Client: My target is the N-terminal domain of an ATP synthase F1 delta/epsilon subunit from the Patescibacteria group: MELQLTIRSREGVLFTDTVQSLTAKNSSGTFDILPEHENFITLVDESVAVTTSAGQRITIPISNALLKVSRNQVSIYLGIRK

My starting nanobody, numbered sequentially rather than by an antibody scheme, is: QVQLQESGGGLVQPGGSLRLSCAASGSKLGDHTVGWYRQVPGKERELVATIFLLDLTAFADSARGRFTISRGNAKNTVYLQMNNLKPEDTAVYYCWSRRIRSPGKETWGQGTQVTVSS

Structure prediction before any mutation:
């Protein structure tokens, strides 16, 4: 079971892939998302770290983005404000 | 069809820096995801850094804080700036690209050797 990660901007999809897990940071601290995670929406900052299907960990620097989890779909929206 | 050529590899002492270049011919890279993998003989390739549209980037843990990736002004070149190099960074570095919405259709360069040794 894996997550579908999509990173979007106003210009469209910038990144889409299947990943094993995701780690991000919001105002409450660092958190992990695994498959079958409860739905929620939060603002994230600094970076998103993912474990790829091959097991390699990568970090994607971001700032002030919206993250939405629904079932096994994680969507990150860049450039929501100005 | 894009064709990729890496350059900028070489021998460097620990703590040193190198700037790798990936130059495209055949088409520009402005609508491509572009990145760098590296391979030590006998091991699998590992991702080092990737740059997406709007300069969104991704880095392997081994590269965080030491490497940066950027696009050139003409959108046909991508650079990997490698700082504070360590012996474990010794590898053949490959540039690759694909169109942002075409997974599985990657183009690879031939590789450039980076050797970090005293």
């Amino acid at each position: 079971m894996e997550l579908q990660l999509t990173i979007r901007s106003r210009e469209g999809v910038l990144f889409t892939d299947t990943v094993q897990s995701l780690t991000a940071k919001n105002s409450s601290g660092t958190f992990d998302i695994l498959p079958e995670h409860e739905n929620f929406i939060t603002l994230v900052d600094e970076s998103v770290a993912v474990t790829t299907s091959a097991g390699q960990r990568i970090t994607i620097p971001i700032s002030n983005a919206l993250l939405k989890v629904s079932r096994n779909q994680v969507s990150i929206y860049l450039g929501i404000r100005k | 069809q894009v064709q990729l050529q890496e350059s900028g590899g070489g021998l460097v002492q620990p703590g040193g820096s190198l700037r790798l270049s990936c130059a495209a011919s055949g088409s520009k890279l402005g609508d491509h995801t572009v990145g760098w993998y590296r391979q030590v003989p006998g091991k699998e390739r590992e991702l080092v850094a990737t740059i997406f549209l709007l300069d969104l980037t991704a880095f392997a843990d081994s590269a965080r804080g030491r490497f940066t990736i950027s696009r050139g002004n003409a959108k046909n070149t991508v650079y990997l700036q490698m700082n504070n190099l360590k012996p474990e960074d010794t590898a053949v570095y490959y540039c690759w690209s694909r169109r942002i919405r075409s997974p599985g259709k990657e183009t690879w360069g031939q590789g450039t050797q980076v050797t970090v040794s005293s």

How does it sit?

Consultant: All structures and binding changes here are computed, not measured. The binder's CDR2 lies across target Ile7, Glu11, Leu14, Phe15 and Ile60, and pairs backbones with target Thr59. Its framework meets the target's strand from Gln56 to Thr59, while CDR3 reaches target Leu14.

Client: Take valine in place of Phe59 and asparagine in place of Arg101. Phe59 pairs with target Thr59 and rests on target Pro61; Arg101 grazes target Val13. I claim this binds better. Agree?

Consultant: Disagree; it is predicted to bind worse. No reliable pose emerges, so neither mutation can be singled out.

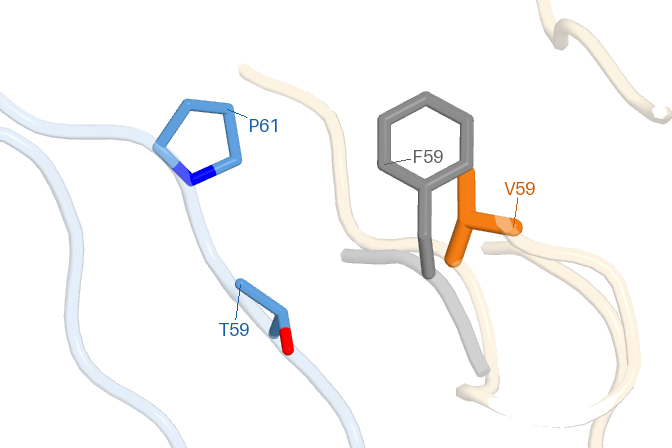
Valine in place of Phe59 near target Thr59 and Pro61, with the old side chain gray, the new orange and target residues blue. In every panel, a dashed line is a polar contact in that particular model; some don't hold up in repeat predictions, and the text doesn't count them.

Client: Next come glycine in place of Leu53, which leans on target Leu14, and arginine in place of Gly104, which has no steady contact. Should I worry about binding?

Consultant: No, predicted binding improves, making this the running best. Gly53 forms a backbone hydrogen bond with target Leu14, perhaps because the loop can approach more closely. Binder Phe52 gains target Ile60 and binder Arg98 forms a salt bridge with target Asp17, though binder Leu54 and Leu56 lose some contacts. Arg104 makes no lasting contact, but this design cannot separate the two mutations.

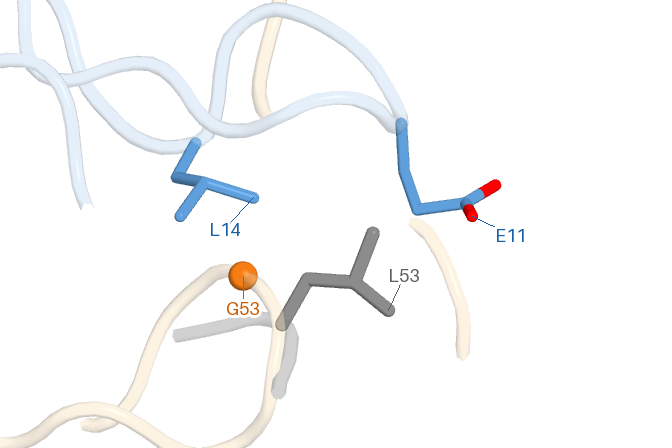
Glycine in place of Leu53, with target Glu11 and Leu14.

Client: Should I order asparagine in place of Ile100, which sits against target Leu14? Is it better or worse than the running best?

Consultant: Worse; predicted binding drops. Asn100 loses that contact, and binder Gly53 loses its hydrogen bond. A polar amide probably suits this greasy patch poorly.

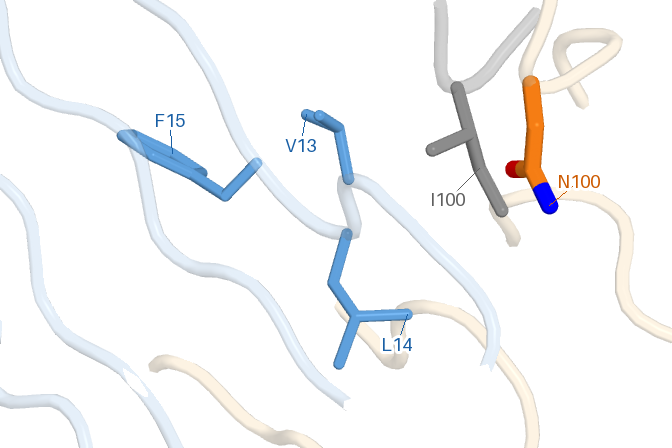
Asparagine in place of Ile100, with target Val13, Leu14 and Phe15.

Client: I claim leucine in place of Arg104, which holds nothing steadily, beats the running best. Agree?

Consultant: Disagree; the prediction is about equal. Leucine finds no partner either, so this CDR3 position seems to matter little.

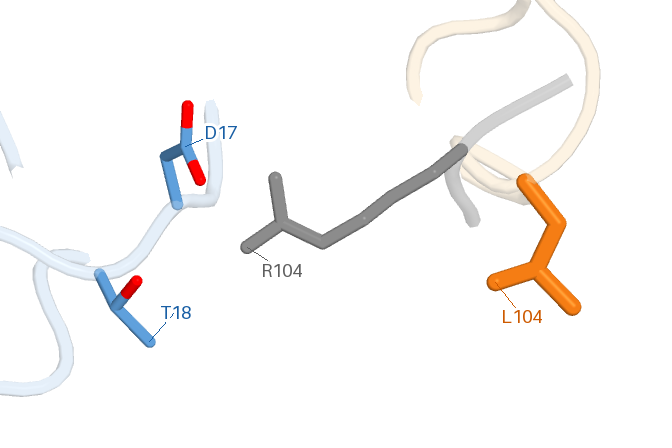
Leucine in place of Arg104, with target Asp17 and Thr18.

Client: Consider asparagine in place of Thr57 with valine in place of Ala58. Both old residues brush the target around Thr59 and Ile60. Might that wreck binding?

Consultant: Yes, predicted binding is far worse, with no trustworthy pose. Valine may crowd the target strand, but either mutation could be responsible.

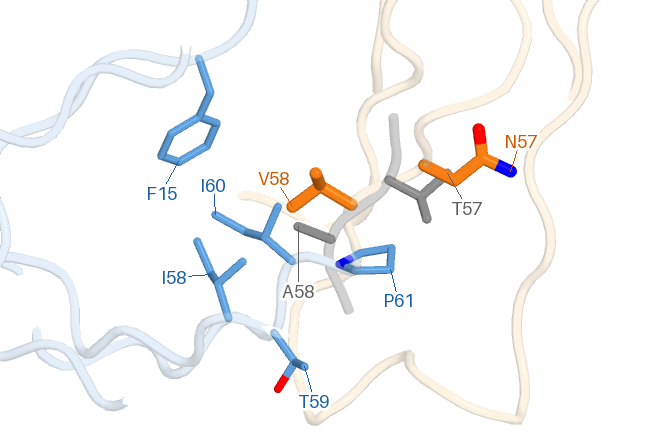
Valine in place of Ala58 and asparagine in place of Thr57, with target Phe15 and Ile58 through Pro61.

Client: Is phenylalanine in place of Leu54, with leucine in place of Phe59, worth ordering? Leu54 touches target Leu14, and Phe59 pairs with target Thr59.

Consultant: Binding is expected to drop. Phe54 spreads over target Glu11, Gly12 and Leu14, and Leu59 keeps the backbone bond, but binder Ile100 loses target Leu14. The larger ring may disturb its neighbours, though neither mutation is isolated.

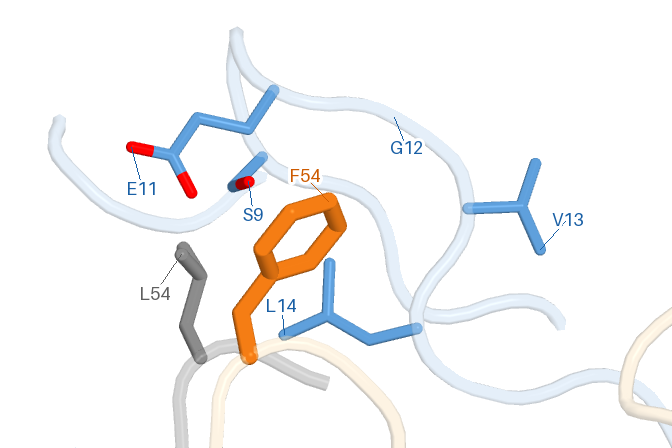
Phenylalanine in place of Leu54, with target Ser9 and Glu11 through Leu14.

Client: Thr57 only skims target Thr59, Ile60 and Pro61. I claim proline in place of Thr57 binds better. Agree?

Consultant: Agree, the prediction improves, and this becomes the running best. Pro57 settles against target Pro61, binder Leu54 regains target Glu11, and binder Leu56 regains target Ile7 and meets Ile60. Proline restricts the backbone, plausibly holding CDR2 in a fitting shape.

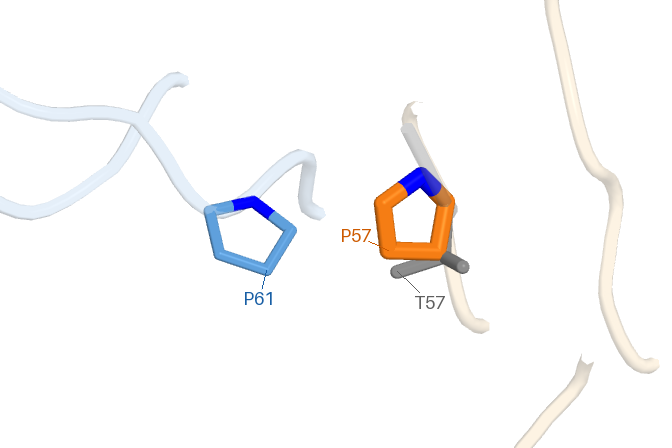
Proline in place of Thr57, with target Pro61.

Client: Should lysine in place of Arg101, which grazes target Gly12 and Val13, worry me?

Consultant: No, it seems to leave predicted binding alone. Lysine makes no stable contact, and arginine probably has little to lose.

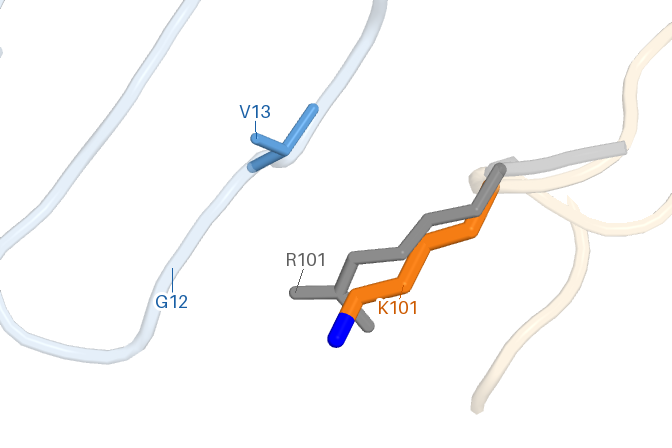
Lysine in place of Arg101, with target Gly12 and Val13.

Client: Would threonine in place of Arg101, at that same light contact, be a better or worse order?

Consultant: Neither; it is modelled as about the same. Threonine does rest on target Val13, but that contact alone brings no evident gain.

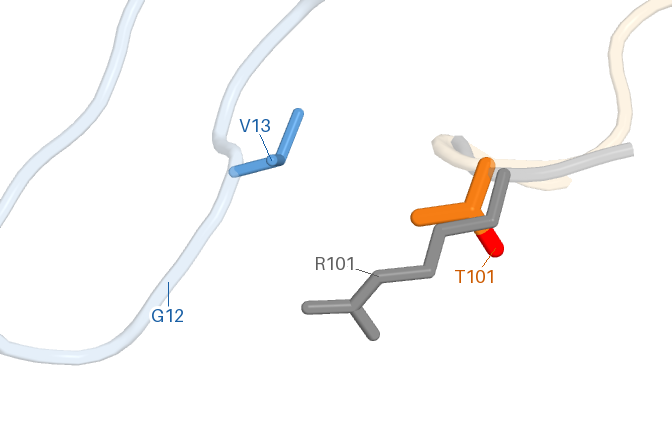
Threonine in place of Arg101, with target Gly12 and Val13.

Client: Take asparagine in place of both Ala58 and Arg98. Ala58 nestles against target Ile58 and Ile60, and Arg98 pairs with target Asp17. I claim an improvement. Agree?

Consultant: Disagree; it is predicted to bind far worse, with no dependable pose. Putting an amide among isoleucines or removing the salt bridge could each hurt.

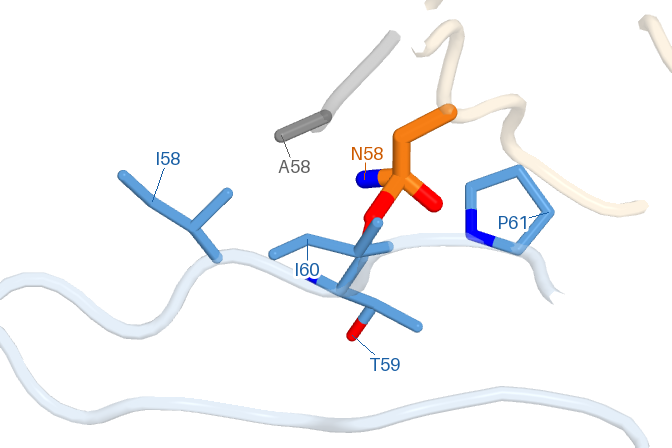
Asparagine in place of Ala58, with target Ile58 through Pro61.

Client: Could leucine in place of Pro57, which lies against target Pro61, spoil binding?

Consultant: Yes, predicted binding falls sharply. Leucine only brushes the target, and contacts rearrange, with binder Gly53 losing its hydrogen bond. This suggests proline's shape matters more than hydrophobicity.

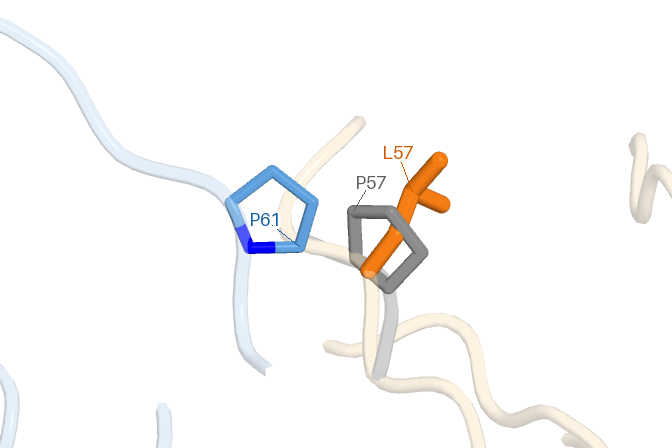
Leucine in place of Pro57, with target Pro61.

Client: What about ordering methionine in place of Phe52 with leucine in place of Arg101? Phe52 contacts target Phe15 and Ile60, while Arg101 skims target Gly12 and Val13.

Consultant: Predicted binding improves, so both join the running best. Met52 keeps the same partners and Leu101 covers target Val13, though binder Ala58 loses target Ile58. Methionine's flexibility, leucine's nonpolar surface or both may help.

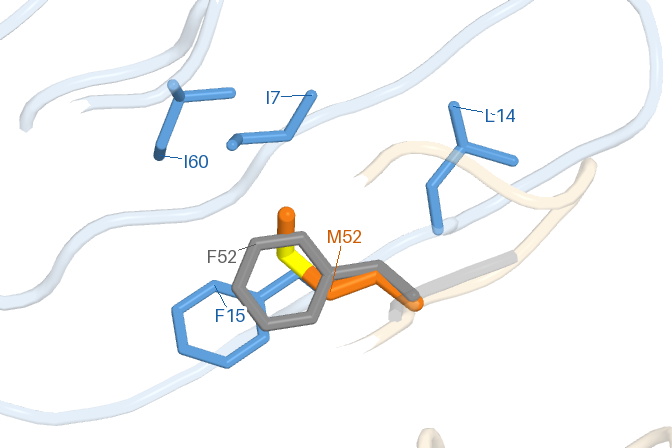
Methionine in place of Phe52, with target Ile7, Leu14, Phe15 and Ile60.

Client: Gly53 bonds to the backbone of target Leu14. I claim leucine in place of Gly53 binds better. Agree?

Consultant: Disagree; it is computed to be far worse. Leucine touches target Leu14 but forfeits the hydrogen bond, while binder Ala58 and Leu101 lose their packing. This isolates glycine's value, which probably lies in letting the backbones meet.

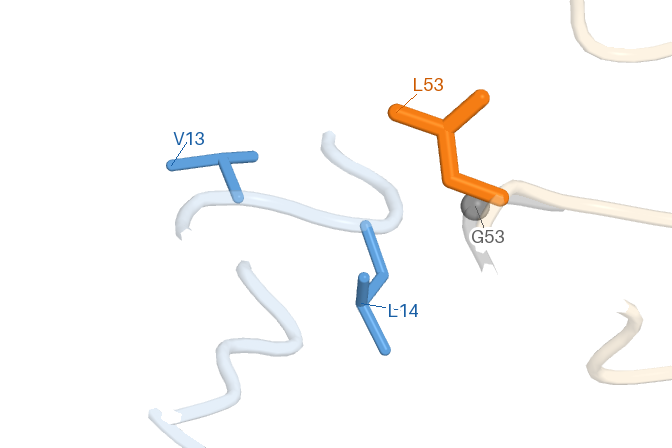
Leucine in place of Gly53, with target Val13 and Leu14.

Client: Should I fear isoleucine in place of Pro57 with asparagine in place of Ala58? The old residues touch target Pro61 and Ile60, respectively.

Consultant: Yes, binding is predicted to be much worse, and no convincing pose appears. Losing proline could suffice, so asparagine's share is unclear.

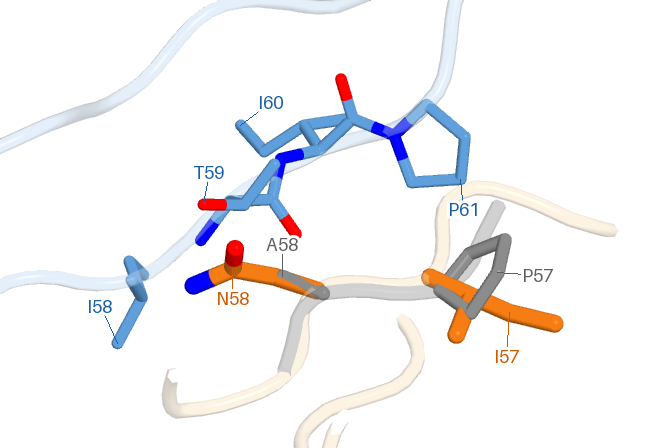
Asparagine in place of Ala58 and isoleucine in place of Pro57, laid onto the earlier design's pose, with target Ile58 through Pro61.

Client: Arg98 forms the salt bridge with target Asp17. If I order lysine in place of Arg98, is it better or worse?

Consultant: Neither; expected binding is about the same. Lysine keeps the bridge, so either positive side chain seems to serve, although binder Leu54 loses target Glu11.

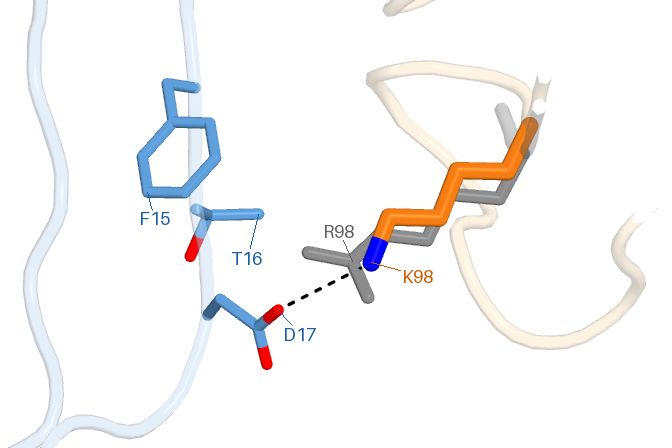
Lysine in place of Arg98, with target Phe15, Thr16 and Asp17.

Client: I claim glycine in place of Leu101, which covers target Val13, beats the running best. Agree?

Consultant: Disagree; predicted binding worsens. Glycine leaves target Val13 and merely grazes Thr16. Lost packing or a looser CDR3 could explain it.

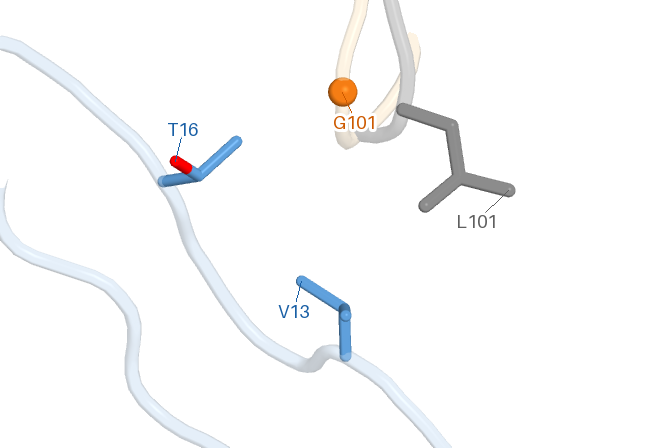
Glycine in place of Leu101, with target Val13 and Thr16.

Client: Is valine in place of Thr33, a CDR1 residue against target Phe15, cause for worry?

Consultant: No, it is predicted to enhance binding and becomes the running best. Valine keeps the contact while exchanging a hydroxyl for a methyl, which likely suits the aromatic ring. Binder Arg98 adds a hydrogen bond to the backbone of target Thr16, while binder Leu56 loses target Leu78.

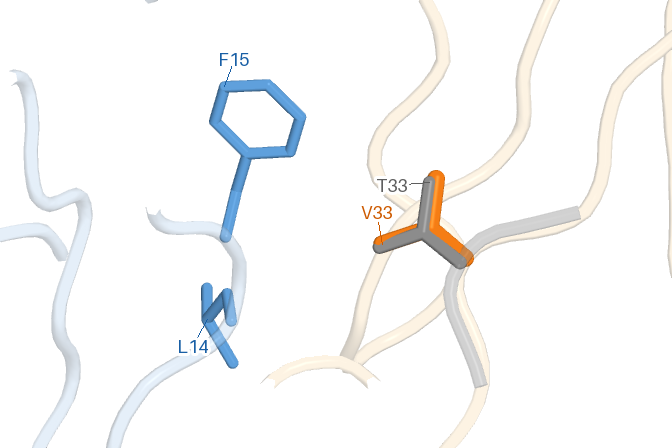
Valine in place of Thr33, with target Leu14 and Phe15.

Client: Which design comes out best overall?

Consultant: That one, carrying Val33, Met52, Gly53, Pro57, Leu101 and Arg104. It has a confidently modelled interface and is predicted to bind far better than the start: QVQLQESGGGLVQPGGSLRLSCAASGSKLGDHVVGWYRQVPGKERELVATIMGLDLPAFADSARGRFTISRGNAKNTVYLQMNNLKPEDTAVYYCWSRRILSPRKETWGQGTQVTVSS

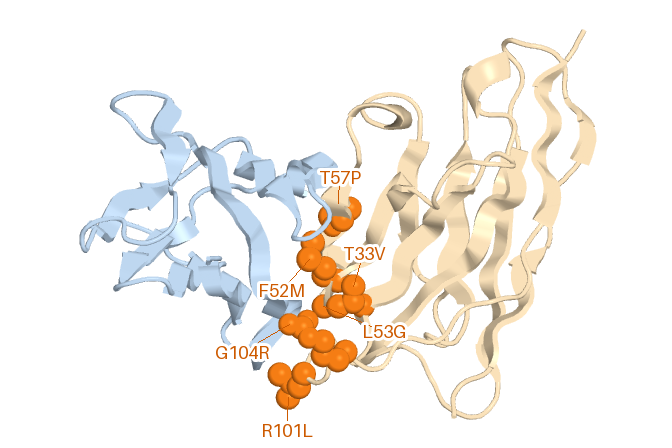
The final complex, with the target pale blue, the binder pale orange and side chains differing from the start as orange spheres.

Client: So what does this target want?

Consultant: The predictions favor nonpolar cover with backbone pairing along two target strands. Binder Val33 and Met52 meet target Phe15, Leu54 and Ile100 meet target Leu14, and Leu101 meets target Val13. Binder Met52, Leu56 and Ala58 surround target Ile60, while framework Leu47 holds target Gln56 and Ile58.

They also favor binder Gly53 for the backbone bond to target Leu14, rigid Pro57 against target Pro61, and Phe59 pairing with target Thr59. Arginine or lysine at binder position 98 suits target Asp17, while position 104 appears tolerant.

In the binder, they argue against leucine at 53 or 57, asparagine at 100 and glycine at 101. Enlarging Ala58 also looks risky, although it is only ever changed alongside another mutation.